Student: The target is the DUF2218 domain-containing protein from Moraxella cuniculi: MSQAVITTTDGLRIAKRLTNHWQHKFQISSLGDTGFVVHFPSAEVVLLPSADALQVEIRPVEGGSEPMDLAKLQSVVASHIDRMAGEVFDYQWHDA

The starting antibody Fv is: VH: EVQLVESGGGLVQPGKSLKLSCEASGFNIGNSDMHWVRQAPGRGLESVAYISRLRGYIKYADAVKGRFTVSRDNAKNLLFLQMNILKSEDTAMYYCAREYLTLQYWGQGTMVTVSS VL: DIQMTQSPSSLPASLGDRVTINCQASQDIYNLVNWYQQKPGKAPKLLIYYLNNLEDGVPSRFSGSGSGRDSSFTISSLESEDIGSYYCQQDNFDLGTFGPGTKLEIK

Predicted starting complex, target first:
């Protein structure tokens, strides 16, 4: 499992824009009132907005249809969040 | 091993139609984002068509909208490009490509020549 | 639509040279830039994804960098097998836009 927390007051809008753009590529599930899970073939990407942050988690899926490539997934997620936000964040990924 | 093999290219007169096929192996085409990319002789790469993994979302380059149709047959693991009302500017090598996080898997292409 | 430019269009270089190819987008592309190599008569091959990440199996002499609208691709020490054309691409998670290409020739 890998995670990063980015500082933004716009986390919910970013997560909604991202899941809207990704819904034709990936299954999207709700998590609580404001969170989302994006179902990649090899991982679940969890988006947890709060008032001043967006928490991002990448969780491996056992028996996925594609191999897990954590570095590529981190790059994909970070680049697309930045595009949806209209700014470049600093991602400090903490791997478990 | 992921492999993509295009077929169906050839010489065709302007205004006519041609259907390209792409046979996939090593993955399920119905679970993948798929692309058609073309390259005119001596020219650069140009995206032509995209079909998404889910929901059948499709996008076409402006130059081919209304003339080209992408489709797939998941049972046979095939991707298609139906090209109607062909023009000389459609002359190109046509590549089938699979996107998984990135666009890293390409076929070797099939050549389409549109000429009187 | 995002337009991509590349410079130079043709690049003669000697073995061992440091080679740099530049790409510019018409608007900020937020690291959504990929680089492809195409050897004569072959399909394109992905080298660099999302600005500066090496695809598996790509030699470390290849690298990418940039910010905003600008990105660059560098070969630190040119080898004879690096002959071919190089394309940047803006990744728009459906249809992407390719740059016009740079033809790299070894003199």
């Amino acid at each position: 499992m890998s995670q990063a927390v980015i500082t933004t007051t716009d986390g919910l809008r970013i997560a909604k824009r991202l899941t809207n753009h990704w819904q034709h590529k990936f299954q999207i599930s709700s998590l609580g009132d404001t969170g989302f899970v994006v179902h990649f073939p090899s991982a679940e990407v969890v988006l947890l907005p709060s008032a001043d942050a967006l928490q991002v988690e990448i969780r491996p899926v056992e028996g996925g249809s594609e191999p897990m490539d954590l570095a590529k997934l981190q790059s994909v997620v970070a680049s697309h969040i930045d595009r949806m936000a209209g700014e470049v964040f600093d991602y400090q990924w903490h791997d478990a | 091993e992921v492999q993509l093999v295009e077929s169906g290219g050839g010489l065709v007169q302007p205004g006519k139609s041609l259907k390209l096929s792409c046979e996939a192996s090593g993955f399920n085409i119905g679970n993948s984002d798929m692309h058609w990319v073309r390259q005119a002789p001596g020219r650069g790469l140009e995206s032509v068509a995209y079909i998404s993994r889910l929901r059948g979302y499709i996008k076409y380059a402006d130059a081919v909208k209304g003339r080209f149709t992408v489709s797939r047959d998941n049972a046979k693991n095939l991707l298609f490009l139906q090209m109607n009302i062909l023009k000389s500017e459609d002359t190109a090598m046509y590549y089938c490509a699979r996107e998984y996080l990135t666009l890293q898997y390409w076929g070797q292409g099939t050549m389409v020549t549109v000429s009187s | 639509d995002i337009q991509m430019t590349q410079s130079p269009s043709s690049l003669p270089a000697s073995l061992g040279d440091r080679v740099t190819i530049n790409c510019q987008a018409s608007q900020d592309i937020y690291n959504l830039v990929n680089w492809y190599q195409q050897k004569p008569g072959k399909a394109p091959k992905l080298l660099i994804y999302y600005l500066n990440n090496l695809e598996d199996g790509v030699p470390s002499r290849f690298s990418g960098s940039g910010s905003g609208r600008d990105s660059s691709f560098t070969i630190s020490s040119l080898e004879s097998e690096d002959i071919g054309s190089y394309y940047c691409q803006q990744d728009n998670f459906d249809l992407g836009t390719f740059g016009p290409g740079t033809k790299l020739e070894i003199k």

Tutor: Every structure and every effect on binding here comes from computation, with no experiment behind it.

Student: Numbering each chain sequentially, what does VH T102Y do?

Tutor: It ranks worse than the start. VH Thr102, in CDR-H3, hydrogen-bonds to the target's Lys72 and rests against it. Tyrosine keeps the bond but loses the packing, while VH Gln104 loses its own bond to Lys72 and VH Leu101 leaves target Leu73. The ring may be too bulky for this spot.

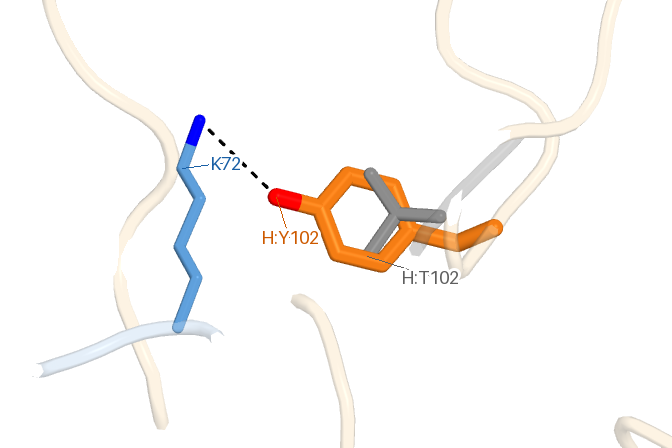
VH T102Y beside target Lys72, with the old side chain gray, the new one orange and the target blue. In every panel, a dashed line is a polar contact in that particular model; a bond that most other predictions lack is treated as absent in the text.

Student: What about VL Y30G/N31D/Q90Y?

Tutor: Predicted binding is weaker. In CDR-L1, glycine removes the ring that lies against target Arg83 and Gly86, and VL Asp31 bonds to target Ser79 but sits near the target's Asp82, another negative charge. In CDR-L3, VL Tyr90 gains a hydrogen bond to Arg83 as VL Asn92 loses one. Lost packing and repulsion may outweigh the new bonds, though no single mutation can be blamed.

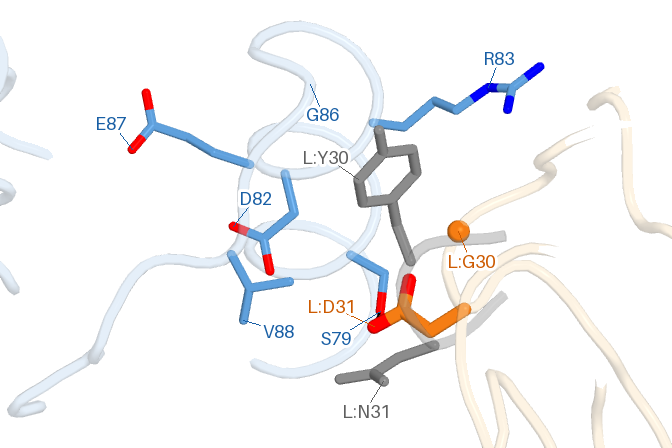
VL Y30G/N31D near target Ser79, Asp82, Arg83 and Gly86.

Student: And VH L101G?

Tutor: That is predicted to be very damaging. VH Leu101 reaches from CDR-H3 into a largely hydrophobic patch formed by the target's Phe40, Lys72, Leu73 and Val76. With glycine, the complex cannot be modelled reliably. The leucine probably acts as an anchor, and glycine would both vacate the patch and loosen the loop.

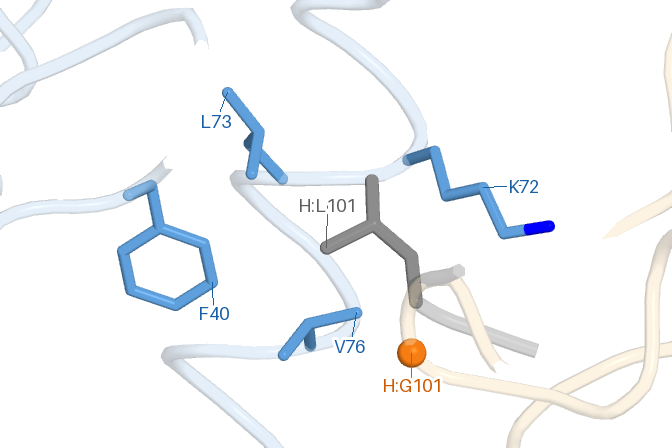
VH L101G with target Phe40, Lys72, Leu73 and Val76.

Student: How does VH R55G fare?

Tutor: It is a far poorer predicted binder. VH Arg55, in CDR-H2, donates a hydrogen bond to the backbone of target Gln23. The variant has no dependable bound structure, and that bond alone hardly explains so large a drop. Added loop flexibility could contribute.

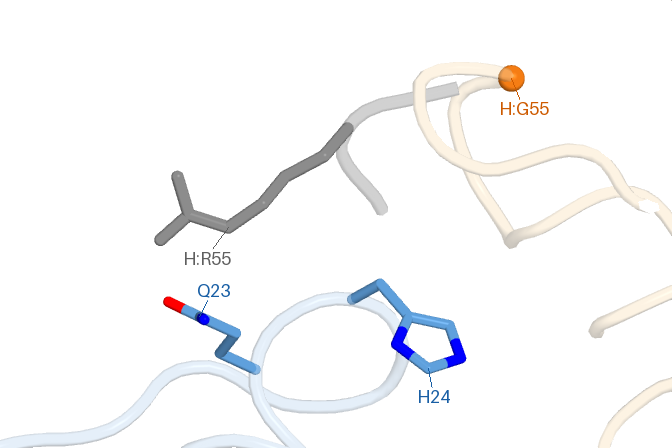
VH R55G laid onto the earlier design's pose, beside target Gln23 and His24.

Student: What happens with VH Y100F/L101A plus VL Y30G?

Tutor: The variant ranks far worse, and its placement on the target is uncertain. VH Tyr100, in CDR-H3, lies against target Pro41 and Glu66 and hydrogen-bonds to Ser42. Phenylalanine lacks its hydroxyl, alanine trims the apparent leucine anchor, and the VL Tyr30 ring is gone again. Any of these could matter, so we cannot judge the phenylalanine separately. The start remains the working design.

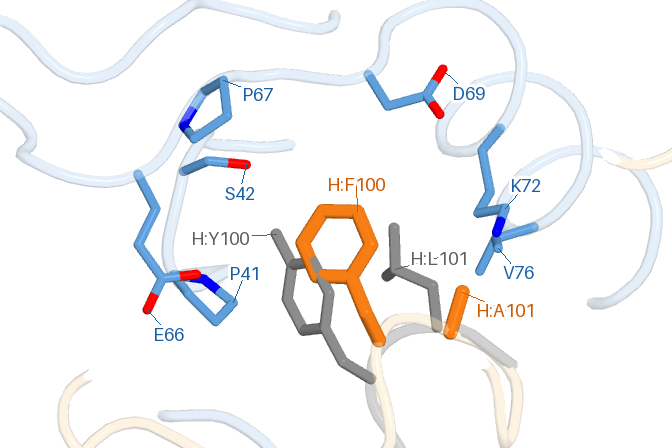
VH Y100F/L101A near target Pro41, Ser42, Glu66, Lys72 and Val76.

Student: What about VL Y50P?

Tutor: It is predicted to be helpful, and this variant becomes the working design. VL Tyr50, in CDR-L2, covers Ser75, Val76 and His80 on a target helix. Proline gives that up, but its backbone hydrogen-bonds to Ser75. Its neighbors also move in: VL Tyr49 meets target Ser75 and VL Leu51 meets Ser79, while further away VL Phe93 reaches target Met84. The gain may come from the light chain settling differently against the helix.

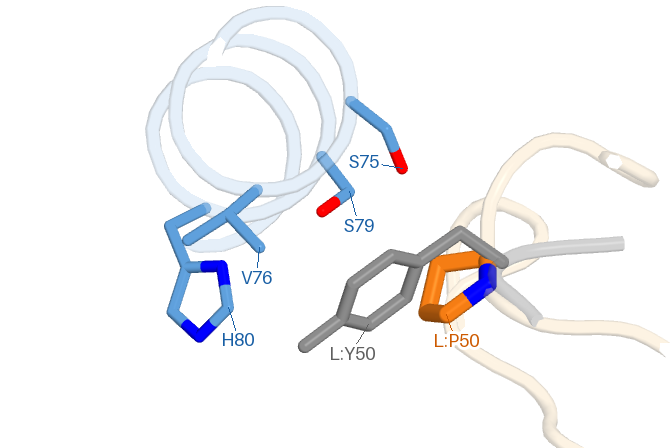
VL Y50P with target Ser75, Val76, Ser79 and His80.

Student: And VL Y30F/L32I/N92G on top of that?

Tutor: Predicted binding is stronger, so all three carry forward. In the proline design, VL Tyr30 touches target Asp82, Arg83, Gly86 and Glu87, and phenylalanine retains Arg83 and Gly86. VL Ile32 meets target Ser79, His80 and Arg83, just as leucine does. VL Gly92 gives up the asparagine's hydrogen bond to Arg83, and elsewhere VH Arg53 gains contact with target Pro41. These contacts do not clearly explain the improvement. A better fit of shapes is possible, but the credit belongs to the set.

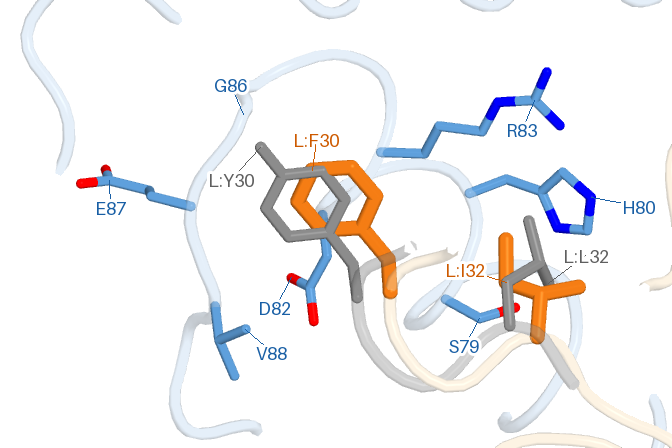
VL Y30F/L32I near target Ser79, His80, Asp82, Arg83, Gly86 and Glu87.

Student: What does VH R53V do?

Tutor: It makes a much poorer predicted binder. VH Arg53, in CDR-H2, bonds to the backbone of target Lys25 and leans on Pro41, whereas the short valine only grazes Lys25. VH Tyr50 and VL Phe93 also lose their hydrogen bonds to that lysine. A new bond from VH Tyr100 to the backbone of target Pro67 does not compensate. Arginine seems to support a whole network around Lys25.

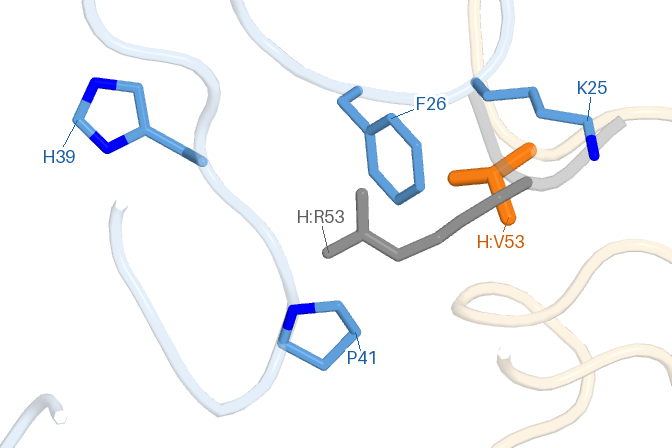
VH R53V with target Lys25, Phe26, His39 and Pro41.

Student: How about VH D33A?

Tutor: Predicted binding is far weaker. VH Asp33, in CDR-H1, forms a salt bridge with target Lys25. Alanine cannot, and no convincing bound arrangement emerges. A lysine enclosed in an interface needs partners for its charge, and its other acidic partner, VH Glu99, apparently does not suffice.

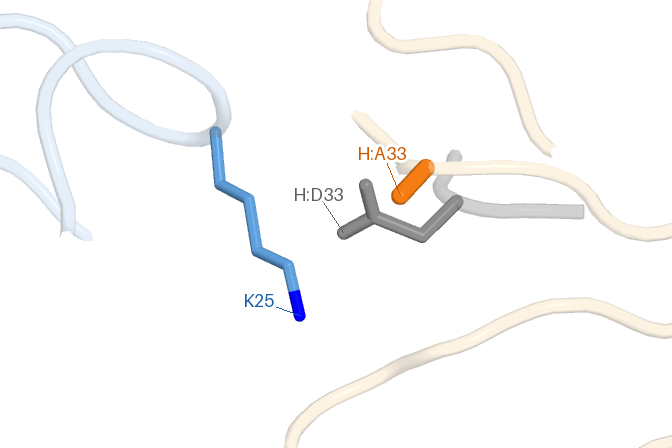
VH D33A beside target Lys25.

Student: What if the tyrosine returns, with VL P50Y?

Tutor: That ranks better and gives the new working design. The proline's backbone bond to target Ser75 goes, along with the helix contacts gained by VL Tyr49 and VL Leu51. In exchange, VL Tyr50 spans target Ser75, Val76, Ser79 and His80 and hydrogen-bonds to His80, while the backbone of VL Phe30 bonds to Ser79. Tyrosine does more here than at the start, presumably because the three intervening VL mutations change how it meets the helix. A position's preference can reverse when its surroundings change.

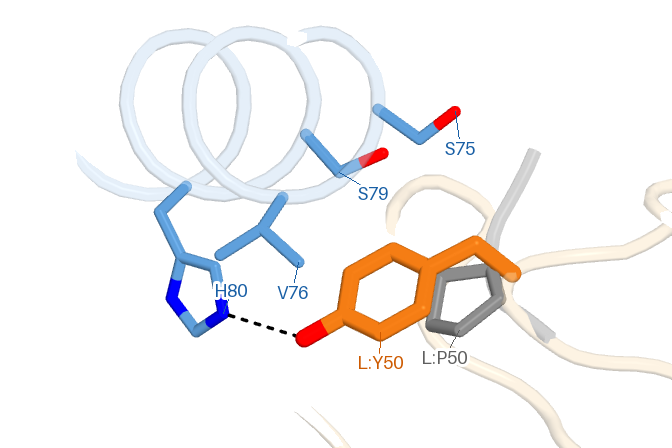
VL P50Y with target Ser75, Val76, Ser79 and His80.

Student: What comes of VH D33F/R53Y with VL F93Y?

Tutor: The combination is predicted to be harmful. VH Phe33 trades the salt bridge for packing against target Lys25 and Phe26, and VH Tyr53 only brushes the target. VL Tyr93, in CDR-L3, shifts to target Arg83, giving up the backbone bond to Lys25 and the contact with His80. The backbone of VL Gly92 gains a bond to Arg83, but VH Tyr50 loses its bond to Lys25, and CDR-H2 loses packing and a backbone bond at target His24. Aromatic rings seem a poor substitute for this polar network, though their separate effects are unknown.

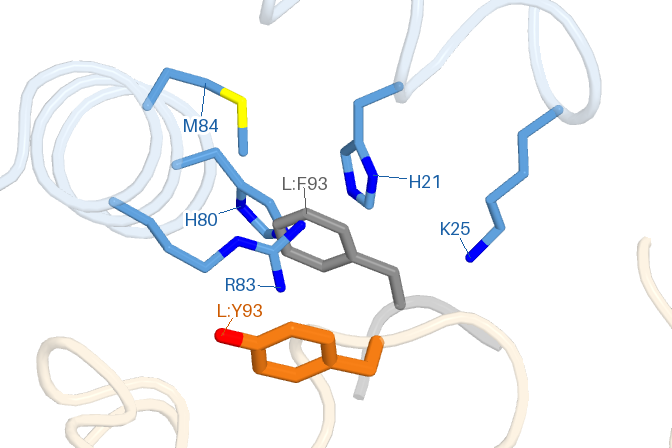
VL F93Y among target His21, Lys25, His80, Arg83 and Met84.

Student: And VL I32V?

Tutor: It ranks worse. Valine is just one carbon smaller, yet it keeps only target Ser79, losing His80 and Arg83. VL Tyr50 also loses its His80 bond and Ser79 contact, and VL Phe30 its backbone bond to Ser79. Isoleucine appears to fill a space that helps its neighbors sit against the helix.

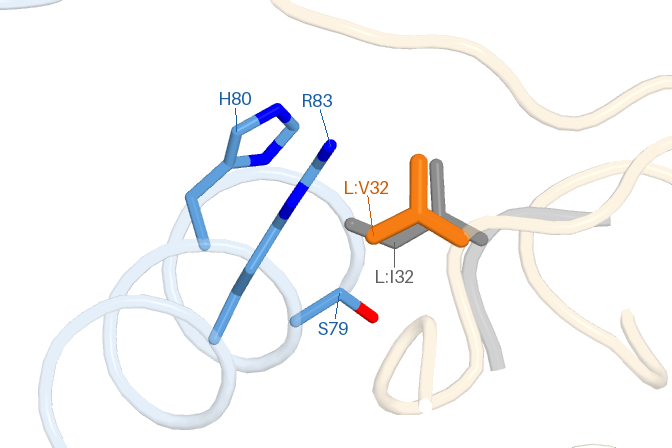
VL I32V with target Ser79, His80 and Arg83.

Student: How does VH L101M with VL Y49N/E55D turn out?

Tutor: This is a poorer predicted binder. Methionine occupies the same hydrophobic patch as leucine, and VL Asn49, in the framework, still touches target Lys72. However, shortening VL Glu55 in CDR-L2 to aspartate keeps the charge without the salt bridge to Lys72. Hydrogen bonds from VH Thr102 to Lys72 and VH Tyr100 to target Ser42 also vanish, and VH Arg53 leaves target Pro41, although VL Phe30 picks up target Val88. A looser hold on Lys72 is a plausible cause, but no mutation is isolated.

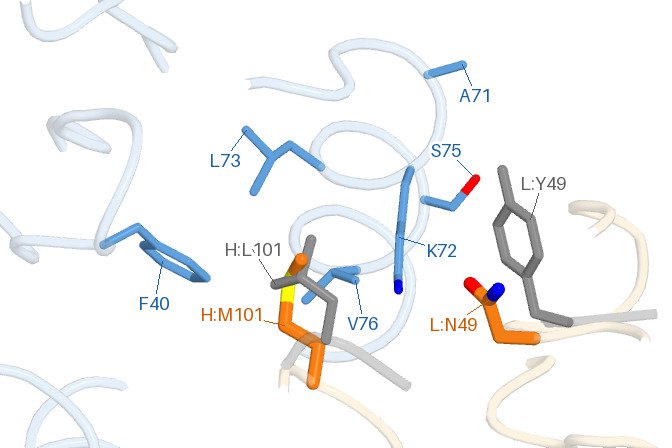
VH L101M and VL Y49N near target Phe40, Lys72, Leu73 and Val76.

Student: What about VH D33G/S52I with VL G92R?

Tutor: It is predicted to be highly damaging, with no trustworthy complex to inspect. Glycine removes the acid that pairs with target Lys25. Isoleucine adds bulk where VH Ser52 meets target His24, and VL Arg92 could bring positive charge near target Arg83. Given VH D33A, losing the acid may be enough, so the other two mutations remain unjudged.

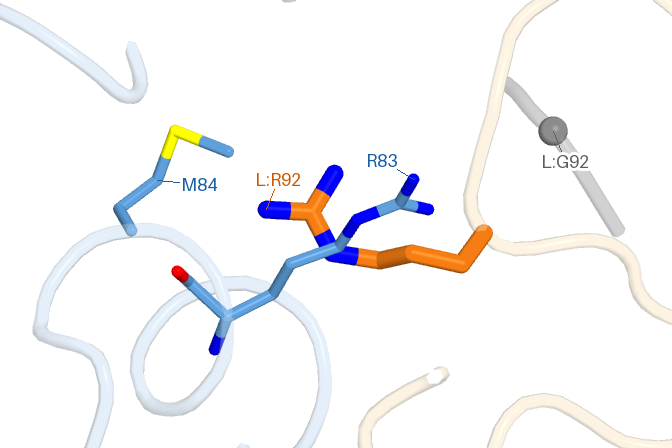
VL G92R laid onto the earlier design's pose, beside target Arg83 and Met84.

Student: And VH Y57F?

Tutor: It is predicted to be tolerated, ranking about the same, and the working design keeps tyrosine. Either ring in this CDR-H2 position rests against target His24, which suggests the hydroxyl adds little.

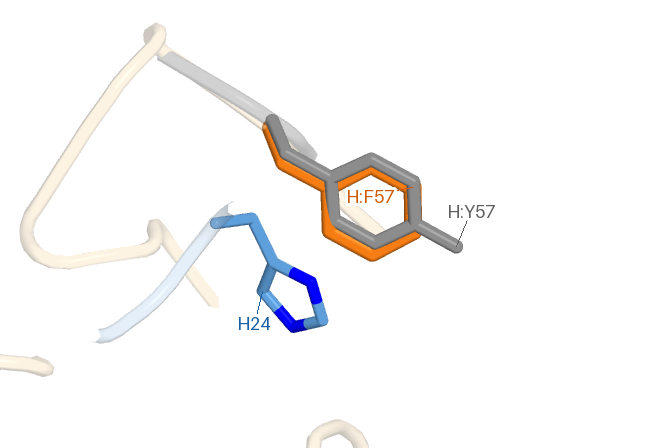
VH Y57F beside target His24.

Student: Which design ranks best overall?

Tutor: The one carrying VL Y30F/L32I/N92G, with VL Tyr50 restored and VH unchanged. It is a far better predicted binder than the start, and its interface is modelled with confidence.

Its sequence is: VH: EVQLVESGGGLVQPGKSLKLSCEASGFNIGNSDMHWVRQAPGRGLESVAYISRLRGYIKYADAVKGRFTVSRDNAKNLLFLQMNILKSEDTAMYYCAREYLTLQYWGQGTMVTVSS VL: DIQMTQSPSSLPASLGDRVTINCQASQDIFNIVNWYQQKPGKAPKLLIYYLNNLEDGVPSRFSGSGSGRDSSFTISSLESEDIGSYYCQQDGFDLGTFGPGTKLEIK

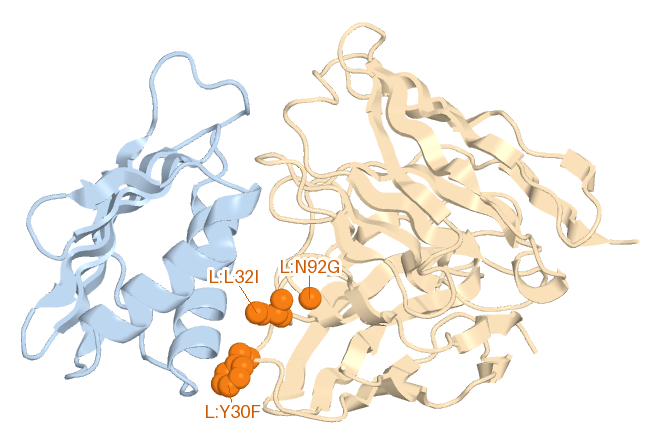
The whole final complex, with the target pale blue, the binder pale orange and the side chains that differ from the start as orange spheres.

Student: So what does this target want from a binder?

Tutor: The predictions favor a polar network around the target's Lys25, with an acid at VH 33 and a long hydrogen-bond donor, arginine, at VH 53. Nearby, arginine is preferred to glycine at VH 55, although its bond to target Gln23 is absent from the final model. Either tyrosine or phenylalanine serves at VH 57.

They also favor a hydrophobic side chain, leucine, at VH 101 against target Phe40, Leu73 and Val76. The adjoining Lys72 appears best served by compact VH Thr102 and an acid with the reach of VL Glu55. Along the target helix from Ser75 to Arg83, the preferred arrangement is VL Ile32 and VL Tyr50 together with VL Phe30 and VL Gly92.

They argue against stripping Lys25 of its polar partners, cutting back the side chains at VH 101 or VL 32, and putting a large ring at VH 102. Negative charge beside target Asp82 may also be worth avoiding, though that evidence is weaker.